Researcher: The target is a YfiR family protein from Salinivirga cyanobacteriivorans: MVVKYFVFFIYFTILPGFTCAQVDEMTMKAIFIERFSRFIEWPADRQGDFFRIQVLGDKKLAQKFRKVYKKLEIKNKTVLIHEHEKVYNTDFRPHVVYITEKELISPLLKATEKKPVLVISEVPGGAREGAMINIYKKESTLKFEINERSMYNSNLYVSYRLKKAAQHIVDPVRKKK

The starting antibody Fv is: VH: QVQLVQSGAEVKKPGSSVKVSCKASGGTSDNKIFSWVRQAPGQGLEWMGWIDIDYGHPNYAQKFQGRVIITADESSNTAYMELNSLKSEDTAVYYCAKEKIELENPGQVLNFIPDYIWGQGTMVTVSS VL: DIVLTQTPLSLPVSLGDQASISCRSSQSLQSLFDDADLHWYLQKPGQSPKLLIYKASNRHSGVPDRFSGSGSGTDFTLKISRVEAEDLGVYFCSQDYDISPLTFGAGTKLELK

This is the structural model for those sequences.
């Protein structure tokens, strides 16, 4: 339903004269990154003219993300995509690291510990492995789950709206005493 | 049925401060965000800021930065708004509000319906 | 902060008139492949604001179909096809585009001539 609604609206408003076409799955994943960013605040030392996404281990997905964001922004910033490495790139200083291979999760989490980096996985059990957000497919639709402990331990602010929208909360954080 | 109950009306002199409380009660609420909005007589709504009581870190509208302090007490589910250096133009009804957090398609789309629960308002009169 | 500019600030009408209210944002409120994050509220005297239209054009539950919203990007319009007495009050546009502070337009007072 959501995918068909988006495709109909976009083709009707942006590309007049074209028939409605369903948005492909990779484009929907790109859309999710922009939507998640609406509910997340990065600290002041990560503010600048660019929103930086590193994609680990998936050249095809990275090229799709680059195509989607060529003319579109995240948080009013130009989006830069980096995809040539399977490890966190300290020189690129990404806001988001997107990972599609389970074996890369543990090294990534170690490399990004306490850094203000949103770790998004697309791996079965990725949130249980510690990814802050895990995107998965259920009944032909994309859904997501979050690891609240991982988000709490990051240097990011995460809005309650994002937590409420998640299909499942992994490692929930107990409220203070 | 979450309800927001605010502290009572206040009359203040210019240069002083006011602190308004807002207590959430009467139900289970997952939403930990308290928002503050004011409305001067015959004027529009002005968003002042908000606080997520789980984080304790407020966010302020630029107009009020430096004069407003928003705090919270998680144990009592109460938020506070303090406005300093009061002027006659600060005469207004001060509201707290909480979003109901309604989703159109849970688990698929981050499409929120921005419906709010409002406190009863607190009249603050600043007279010289 | 995102600034919302409403026009007109006062809109005198007769019952049965069509009414139109504009809201302009200092930056785009458009989401990728979705409606803009611009909303409309009505505040009647002595009451708290009530949601009318969310995401530019979606009527909230219980809102009569004489209310319609339109627009995208930075320019938005609320229309009332046939004003009724219960429609009198102050109309606000509002945005929640980001977790930054939410903002409101200054309001448009819909009142009898």
């Amino acid at each position: 339903m959501v995918v068909k609604y988006f495709v109909f609206f976009i083709y009707f408003t942006i590309l007049p004269g074209f028939t409605c076409a369903q948005v492909d799955e990779m484009t929907m994943k790109a859309i999710f990154i922009e939507r998640f960013s609406r509910f997340i605040e990065w600290p002041a030392d990560r503010q600048g003219d660019f929103f930086r996404i590193q994609v680990l281990g998936d050249k095809k997905l990275a090229q799709k993300f680059r195509k989607v964001y060529k003319k579109l922004e995240i948080k009013n910033k130009t989006v830069l995509i980096h995809e040539h490495e399977k490890v966190y790139n300290t020189d690129f200083r990404p806001h988001v690291v997107y990972i599609t291979e389970k074996e890369l999760i543990s090294p990534l989490l170690k490399a990004t510990e306490k850094k203000p980096v949103l770790v998004i996985s697309e791996v079965p059990g990725g949130a249980r492995e510690g990814a802050m957000i895990n995107i998965y497919k259920k009944e032909s639709t994309l859904k997501f789950e979050i690891n609240e402990r991982s988000m709490y331990n990051s240097n990011l602010y995460v809005s309650y709206r994002l937590k409420k929208a998640a299909q499942h909360i992994v490692d929930p954080v107990r409220k203070k005493k | 049925q979450v309800q927001l109950v605010q502290s009572g009306a206040e009359v203040k002199k210019p240069g002083s401060s006011v602190k308004v409380s807002c207590k959430a009660s009467g139900g289970t609420s997952d939403n930990k965000i308290f928002s503050w909005v004011r409305q001067a007589p015959g004027q529009g709504l002005e968003w002042m800021g908000w606080i997520d009581i789980d984080y304790g870190h407020p966010n302020y509208a630029q107009k009020f930065q430096g004069r407003v302090i928003i705090t919270a007490d998680e144990s009592s589910n109460t938020a506070y708004m303090e406005l300093n250096s009061l002027k006659s133009e600060d005469t207004a009804v001060y509201y707290c509000a909480k979003e109901k957090i309604e989703l159109e398609n849970p688990g698929q789309v981050l499409n929120f319906i921005p419906d709010y629960i409002w406190g009863q308002g607190t009249m603050v009169t600043v007279s010289s | 902060d995102i600034v919302l500019t409403q026009t007109p600030l006062s809109l005198p009408v007769s019952l049965g008139d069509q009414a139109s209210i504009s809201c302009r944002s200092s930056q785009s409120l458009q989401s990728l492949f979705d409606d803009a994050d611009l909303h409309w509220y009505l505040q009647k005297p002595g009451q708290s604001p009530k949601l009318l239209i969310y995401k530019a054009s979606n009527r909230h539950s219980g809102v009569p179909d004489r209310f319609s919203g339109s627009g995208s990007g930075t320019d938005f319009t609320l229309k009332i096809s046939r004003v009724e007495a219960e429609d009198l009050g102050v109309y606000f546009c509002s945005q929640d585009y980001d977790i930054s502070p939410l903002t409101f337009g200054a309001g448009t007072k819909l009142e009898l001539k």

Where do they meet?

Modeller: Mainly at two helical patches, one around I31, R35, R38 and F39, the other around Y160, R161 and K164, with Y157 on a nearby loop. Antibody residues carry HC or LC for heavy or light chain, numbered sequentially along each; unprefixed residues are the target's. Every structure and binding effect here is computed, not measured.

Researcher: Taking the starting Fv as the parent sequence, what does HC E99L+N105S+V109A do?

Modeller: It is predicted to diminish binding. In CDR-H3, HC E99 forms a salt bridge with R161, whereas leucine only rests against it. The other two positions make little contact either way, so the lost charge pair is the likeliest cause.

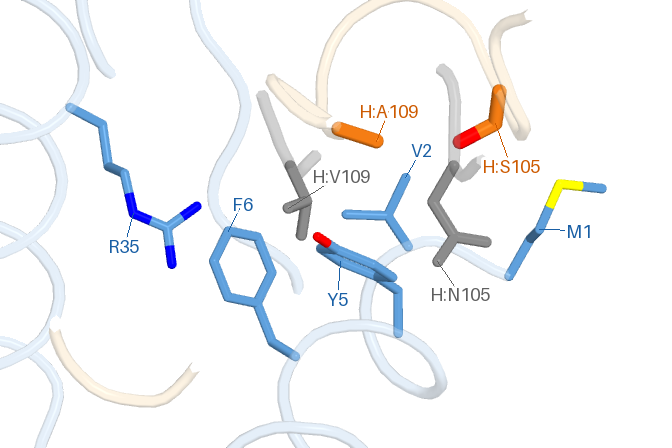
HC V109A and HC N105S with target V2, F6 and R35; old side chains are gray, new ones orange and target residues blue. Here and below, any dashes link polar atoms that lie close in one sampled model; the text follows the consensus of the predictions, so the two can differ.

Researcher: And HC W50Y with LC D96Y?

Modeller: Predicted binding diminishes. HC W50 lies against Y157, which the smaller tyrosine hardly reaches. LC Y96 hydrogen-bonds to R161 and packs against it, but gives up the aspartate's salt bridge. Either loss could matter.

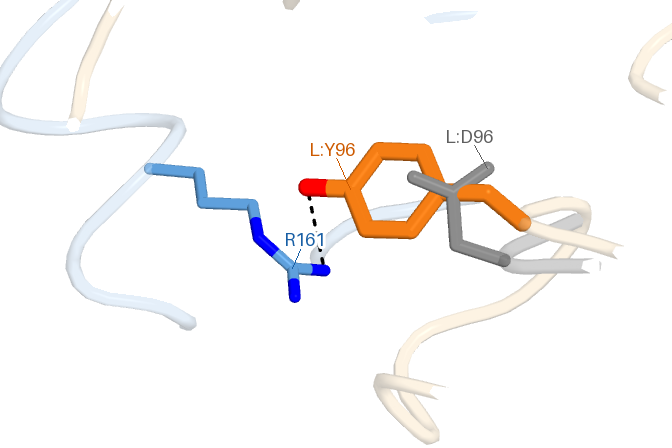
LC D96Y with target R161.

Researcher: What about LC Y97L+I99V, in CDR-L3?

Modeller: This mutant is predicted to diminish binding. LC Y97 packs against R38 and makes a backbone hydrogen bond to it, while leucine only grazes it. LC I99 spans F39, I40, E41 and Y157; the shorter valine keeps just F39 and loses the backbone bond to R38.

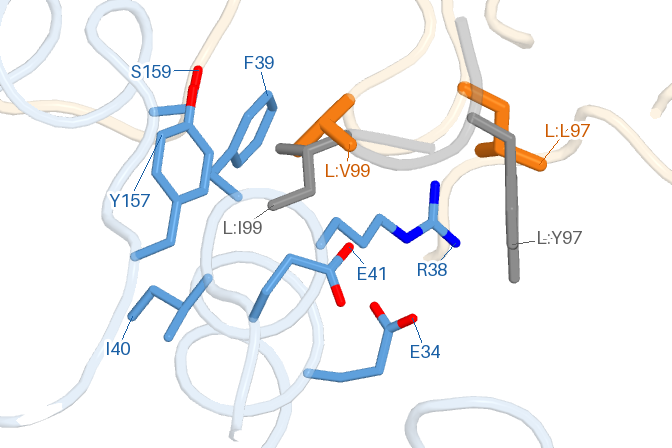
LC I99V and LC Y97L with target R38, F39, I40, E41 and Y157.

Researcher: How does HC D52N+F112Y fare?

Modeller: It is predicted to diminish binding sharply. In the parent sequence, HC D52 hydrogen-bonds to Y157 and HC F112 sits among F39, R161 and A165. An added hydroxyl might fit poorly there, but the mutant's placement is too uncertain to read its contacts or blame either mutation.

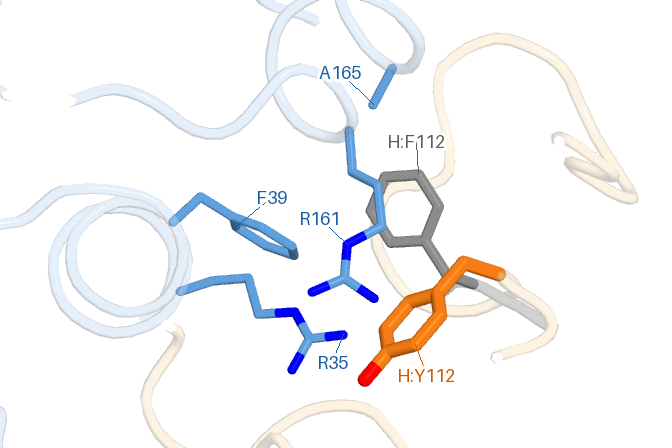
HC F112Y with target R35, F39, R161 and A165.

Researcher: What happens with HC I101L+P114Y and LC Y97Q?

Modeller: Binding is expected to diminish. HC L101 extends the isoleucine's packing on K164 to Y160 and R161, and HC 114 stays at the fringe of R161. LC Q97, however, all but lets go of R38, which may outweigh that gain.

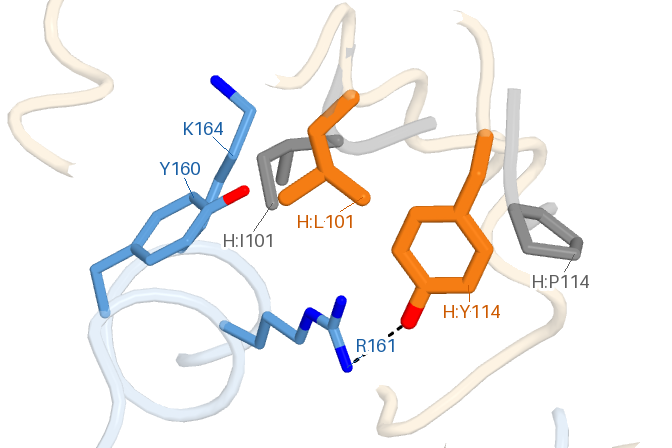
HC I101L and HC P114Y with target Y160, R161 and K164.

Researcher: And HC D30W+Y55L with LC L32W?

Modeller: These are predicted to diminish binding. HC W30 cannot keep the aspartate's salt bridge to K164, though HC L55 still covers Y157. LC W32 retains I31 and L72 but loses the leucine's contacts with E34, Y69 and R35. Extra bulk apparently does not make up for lost polar pairing.

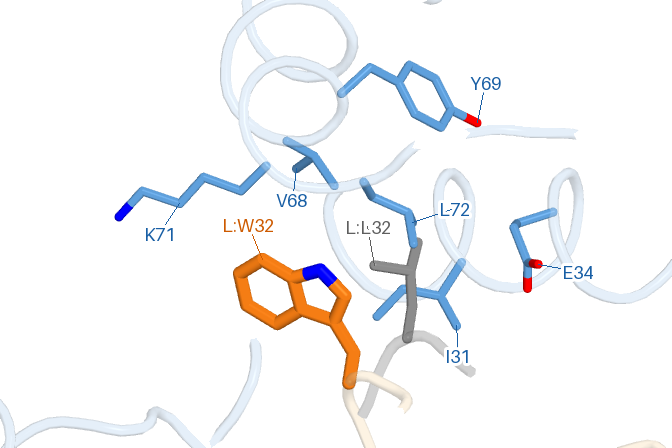
LC L32W with target I31, E34, Y69 and L72.

Researcher: What about HC N31H with LC F33L?

Modeller: The pair is predicted to boost binding and becomes the parent sequence. In CDR-H1, histidine packs against Y160 as asparagine does. In CDR-L1, leucine keeps the phenylalanine's contact with I31 but drops T27. These contacts do not explain the gain.

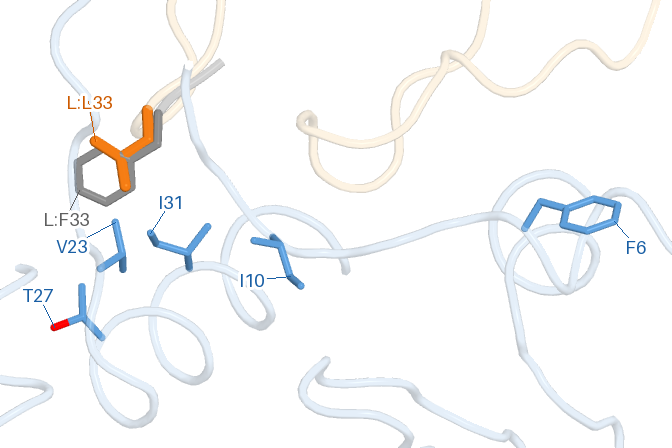
LC F33L with target T27 and I31.

Researcher: What does HC I33V+G107D do?

Modeller: Predicted binding is about unchanged, so the parent sequence stays. HC I33 only brushes Y157 and Y160, and valine loses even that. Neither glycine nor aspartate at HC 107 finds a steady partner in this pose.

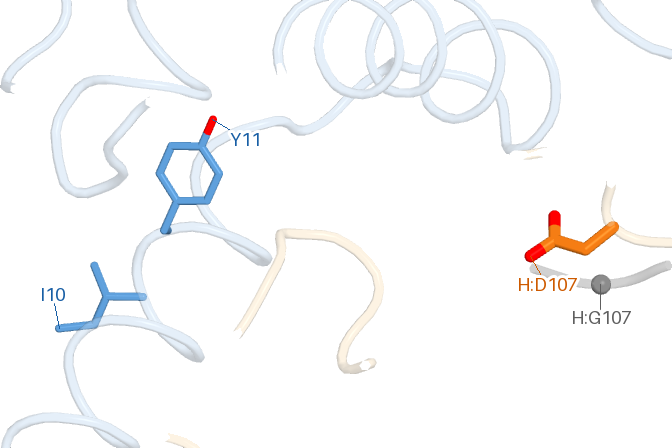
HC G107D with target I10 and Y11.

Researcher: And HC I101A with LC Y97Q?

Modeller: That is predicted to diminish binding. HC A101 makes a backbone hydrogen bond to K164 but gives up packing on it and Y160. LC Q97 loses the tyrosine's packing and hydrogen bonds with R38, and the salt bridge from LC D96 to R161 also goes.

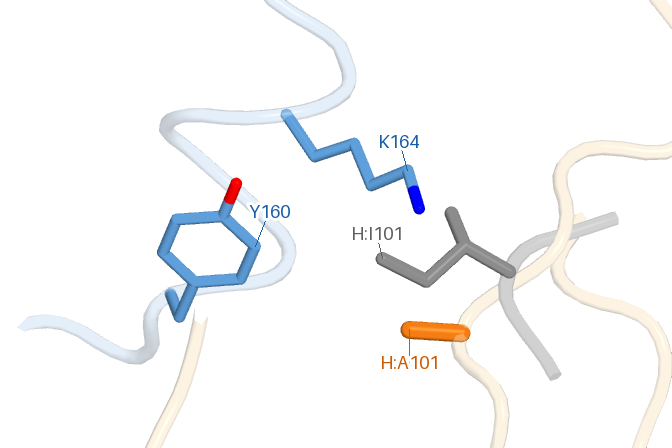
HC I101A with target Y160 and K164.

Researcher: How about HC D30T+Y116R with LC Y97Q?

Modeller: Predicted binding diminishes greatly, and the pose shifts. HC T30 loses the K164 salt bridge, and LC Q97 again scarcely reaches R38. At HC 116, a tyrosine with no steady contact becomes a positive charge beside R161, probably adding repulsion.

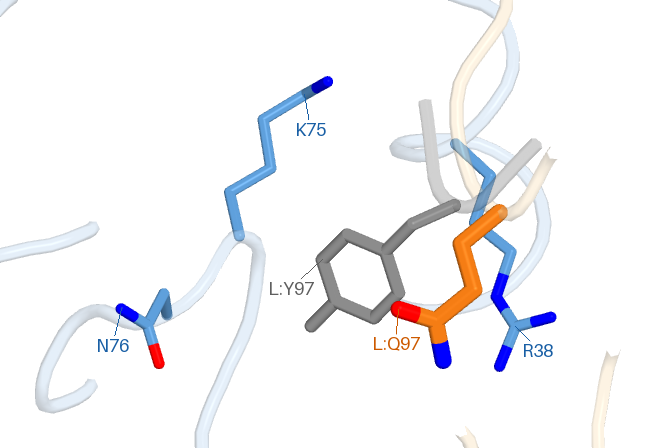
LC Y97Q with target R38, K75 and N76.

Researcher: What comes of HC D54Y with LC S31G+D35P?

Modeller: This mutant is predicted to boost binding and becomes the parent sequence. In CDR-H2, HC 54 trades contact with K175 for glancing ones with E148, K163 and R174. LC G31 loses the serine's hydrogen bond to R38, while LC P35 reaches Y11, unlike the aspartate. The pose shifts, with LC D34 gaining a salt bridge to R38 and LC Y97 a hydrogen bond to E34. Glycine and proline may reshape CDR-L1, though no mutation is isolated.

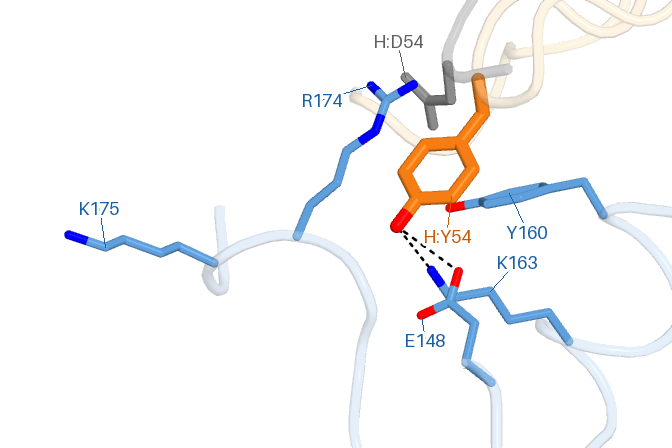
HC D54Y with target E148, K163, R174 and K175.

Researcher: And LC Q27E+Y97M?

Modeller: It is predicted to diminish binding substantially. LC 27 skims N76 either way. Methionine at LC 97 keeps neither the hydrogen bond to E34 nor the packing on R38, suggesting that tyrosine's hydroxyl and flat ring suit this spot.

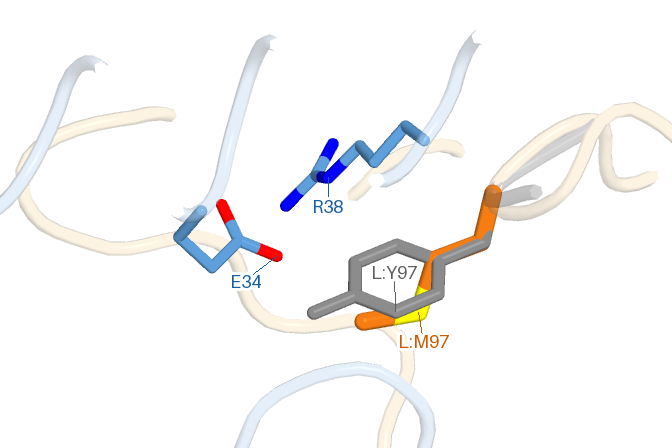
LC Y97M with target E34 and R38.

Researcher: What about HC Y54R with LC L32M+D34Q?

Modeller: They leave predicted binding roughly level and are not kept. HC R54 packs against K175 but brings a like charge near K163. LC M32 preserves packing on I31 and L72. LC Q34 replaces salt bridges to R35 and R38 with hydrogen bonds, while LC D37 gains a salt bridge to R35, perhaps compensating.

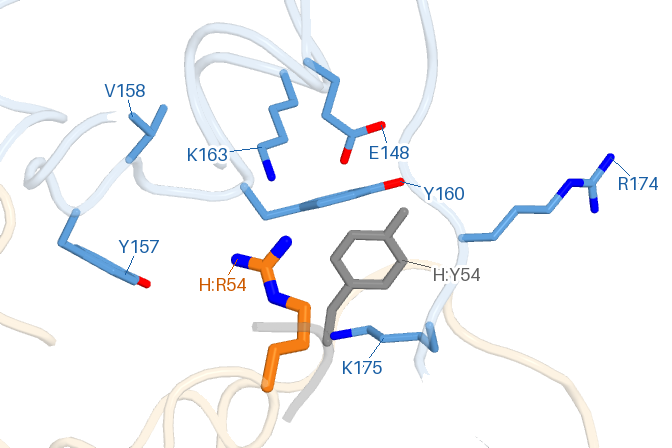
HC Y54R with target K163, R174 and K175.

Researcher: How does HC K32Y+L103N compare?

Modeller: Predicted binding holds steady, as does the parent sequence. HC 32 lies against Y160 with either side chain. HC N103 exchanges the leucine's packing on A165 for packing on K164 and a hydrogen bond to its backbone, apparently an even trade.

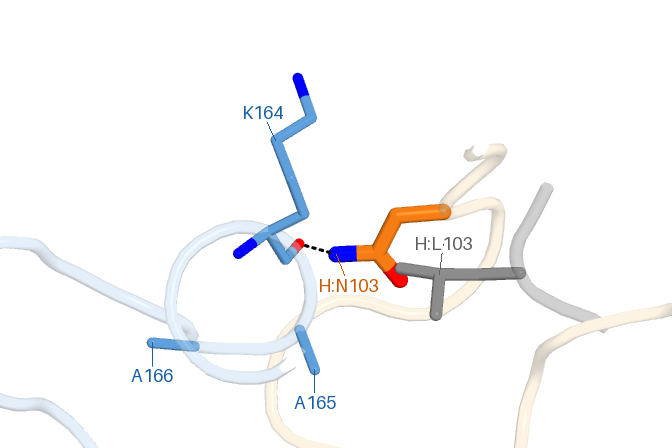
HC L103N with target K164 and A165.

Researcher: And HC G107D with LC S100N?

Modeller: This pair is predicted to boost binding and is carried forward. The pose shifts, and HC D107, unlike the glycine, packs against F6 and forms a salt bridge with K143. HC E104, HC Q108 and LC L33 gain packing on F18, F6 and Y5, respectively, while LC 100 has no steady contact before or after. HC G107D gave no gain alongside HC I33V, so any benefit probably depends on the changed parent sequence or the accompanying mutation.

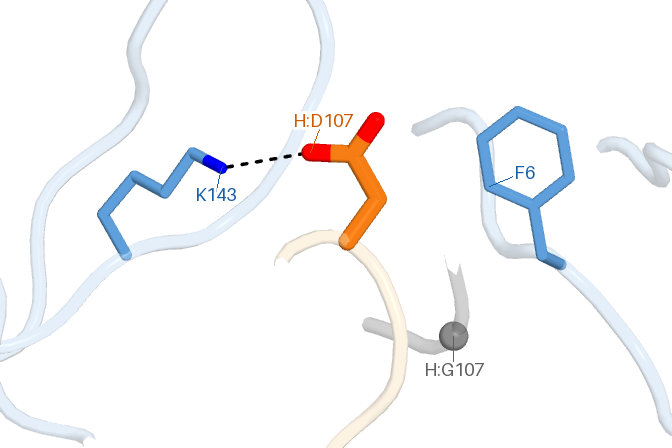
HC G107D with target F6 and K143, with the old binder laid onto the new pose.

Researcher: What does HC L103G with LC D34I do?

Modeller: It is predicted to diminish binding severely, and the pose moves. HC G103 has no side chain to cover A165. LC I34 loses the salt bridges to R35 and R38 and, unlike glutamine, offers no side-chain hydrogen bonds instead. Both positions seem to tolerate an amide that preserves contact, but either may be responsible here.

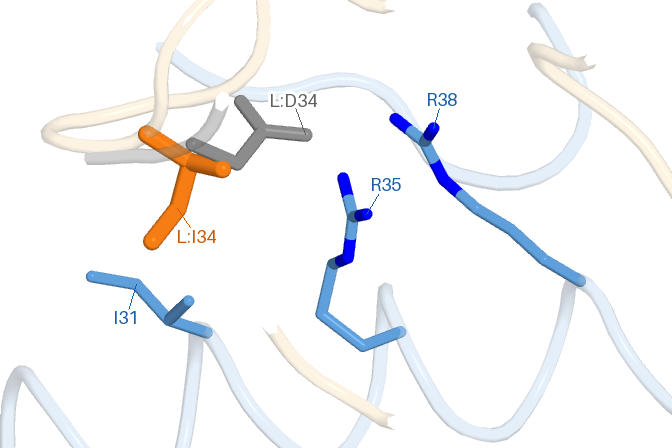
LC D34I with target I31, R35 and R38.

Researcher: And HC Y54W+Q108L?

Modeller: Predicted binding barely changes, so neither is kept. HC Y54, by now packed against R174 and bonded to it through the backbone, gives way to a tryptophan touching Y152, V173 and K175. HC L108 keeps F6 but loses F18, and the salt bridge from HC E74 to R174 disappears. Gains and losses appear to cancel.

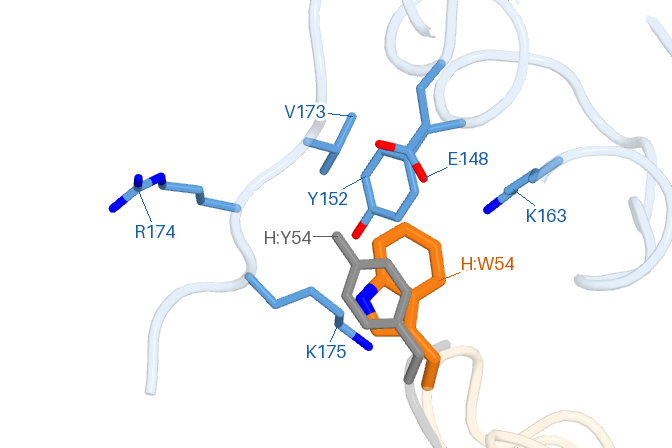
HC Y54W with target Y152, V173, R174 and K175.

Researcher: Which design is best overall?

Modeller: The one carrying HC N31H+D54Y+G107D and LC S31G+F33L+D35P+S100N. It is predicted to bind far better than the start, with a confidently modelled interface.

Its sequence is: VH: QVQLVQSGAEVKKPGSSVKVSCKASGGTSDHKIFSWVRQAPGQGLEWMGWIDIYYGHPNYAQKFQGRVIITADESSNTAYMELNSLKSEDTAVYYCAKEKIELENPDQVLNFIPDYIWGQGTMVTVSS VL: DIVLTQTPLSLPVSLGDQASISCRSSQSLQGLLDPADLHWYLQKPGQSPKLLIYKASNRHSGVPDRFSGSGSGTDFTLKISRVEAEDLGVYFCSQDYDINPLTFGAGTKLELK

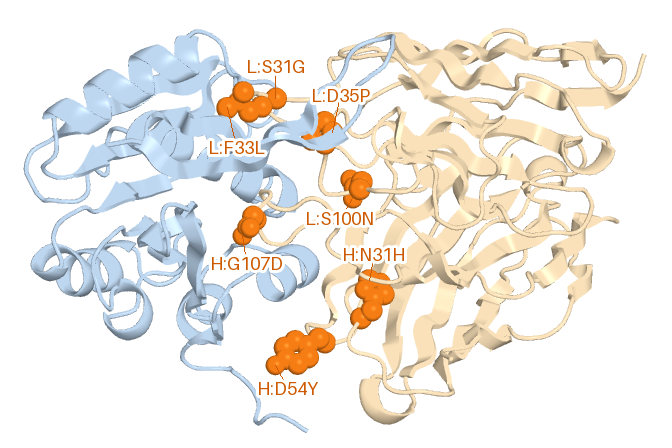
The final complex, with the target pale blue, the binder pale orange and side chains that differ from the start as orange spheres.

Researcher: What does this target want from a binder?

Modeller: The predictions favor acidic residues facing its basic ones: HC D30 at K164, HC E99 at R161, LC D34 and LC D37 around R35 and R38, and, in the final pose, HC D107 at K143. They also favor tyrosine at LC 97, against R38 and E34; every mutant replacing it fares worse, though always with other mutations present.

Hydrophobic packing completes the interface: HC L110, HC F112 and LC I99 around F39, HC W50 against Y157, HC I101 against Y160 and K164, and LC L32 and LC L33 against I31. HC 54 accepts varied large side chains, and HC 103 and LC 34 can take amides that keep contact. The predictions argue against nonpolar replacements for salt-bridging acids, shrinking well-packed side chains, and adding positive charge beside R161.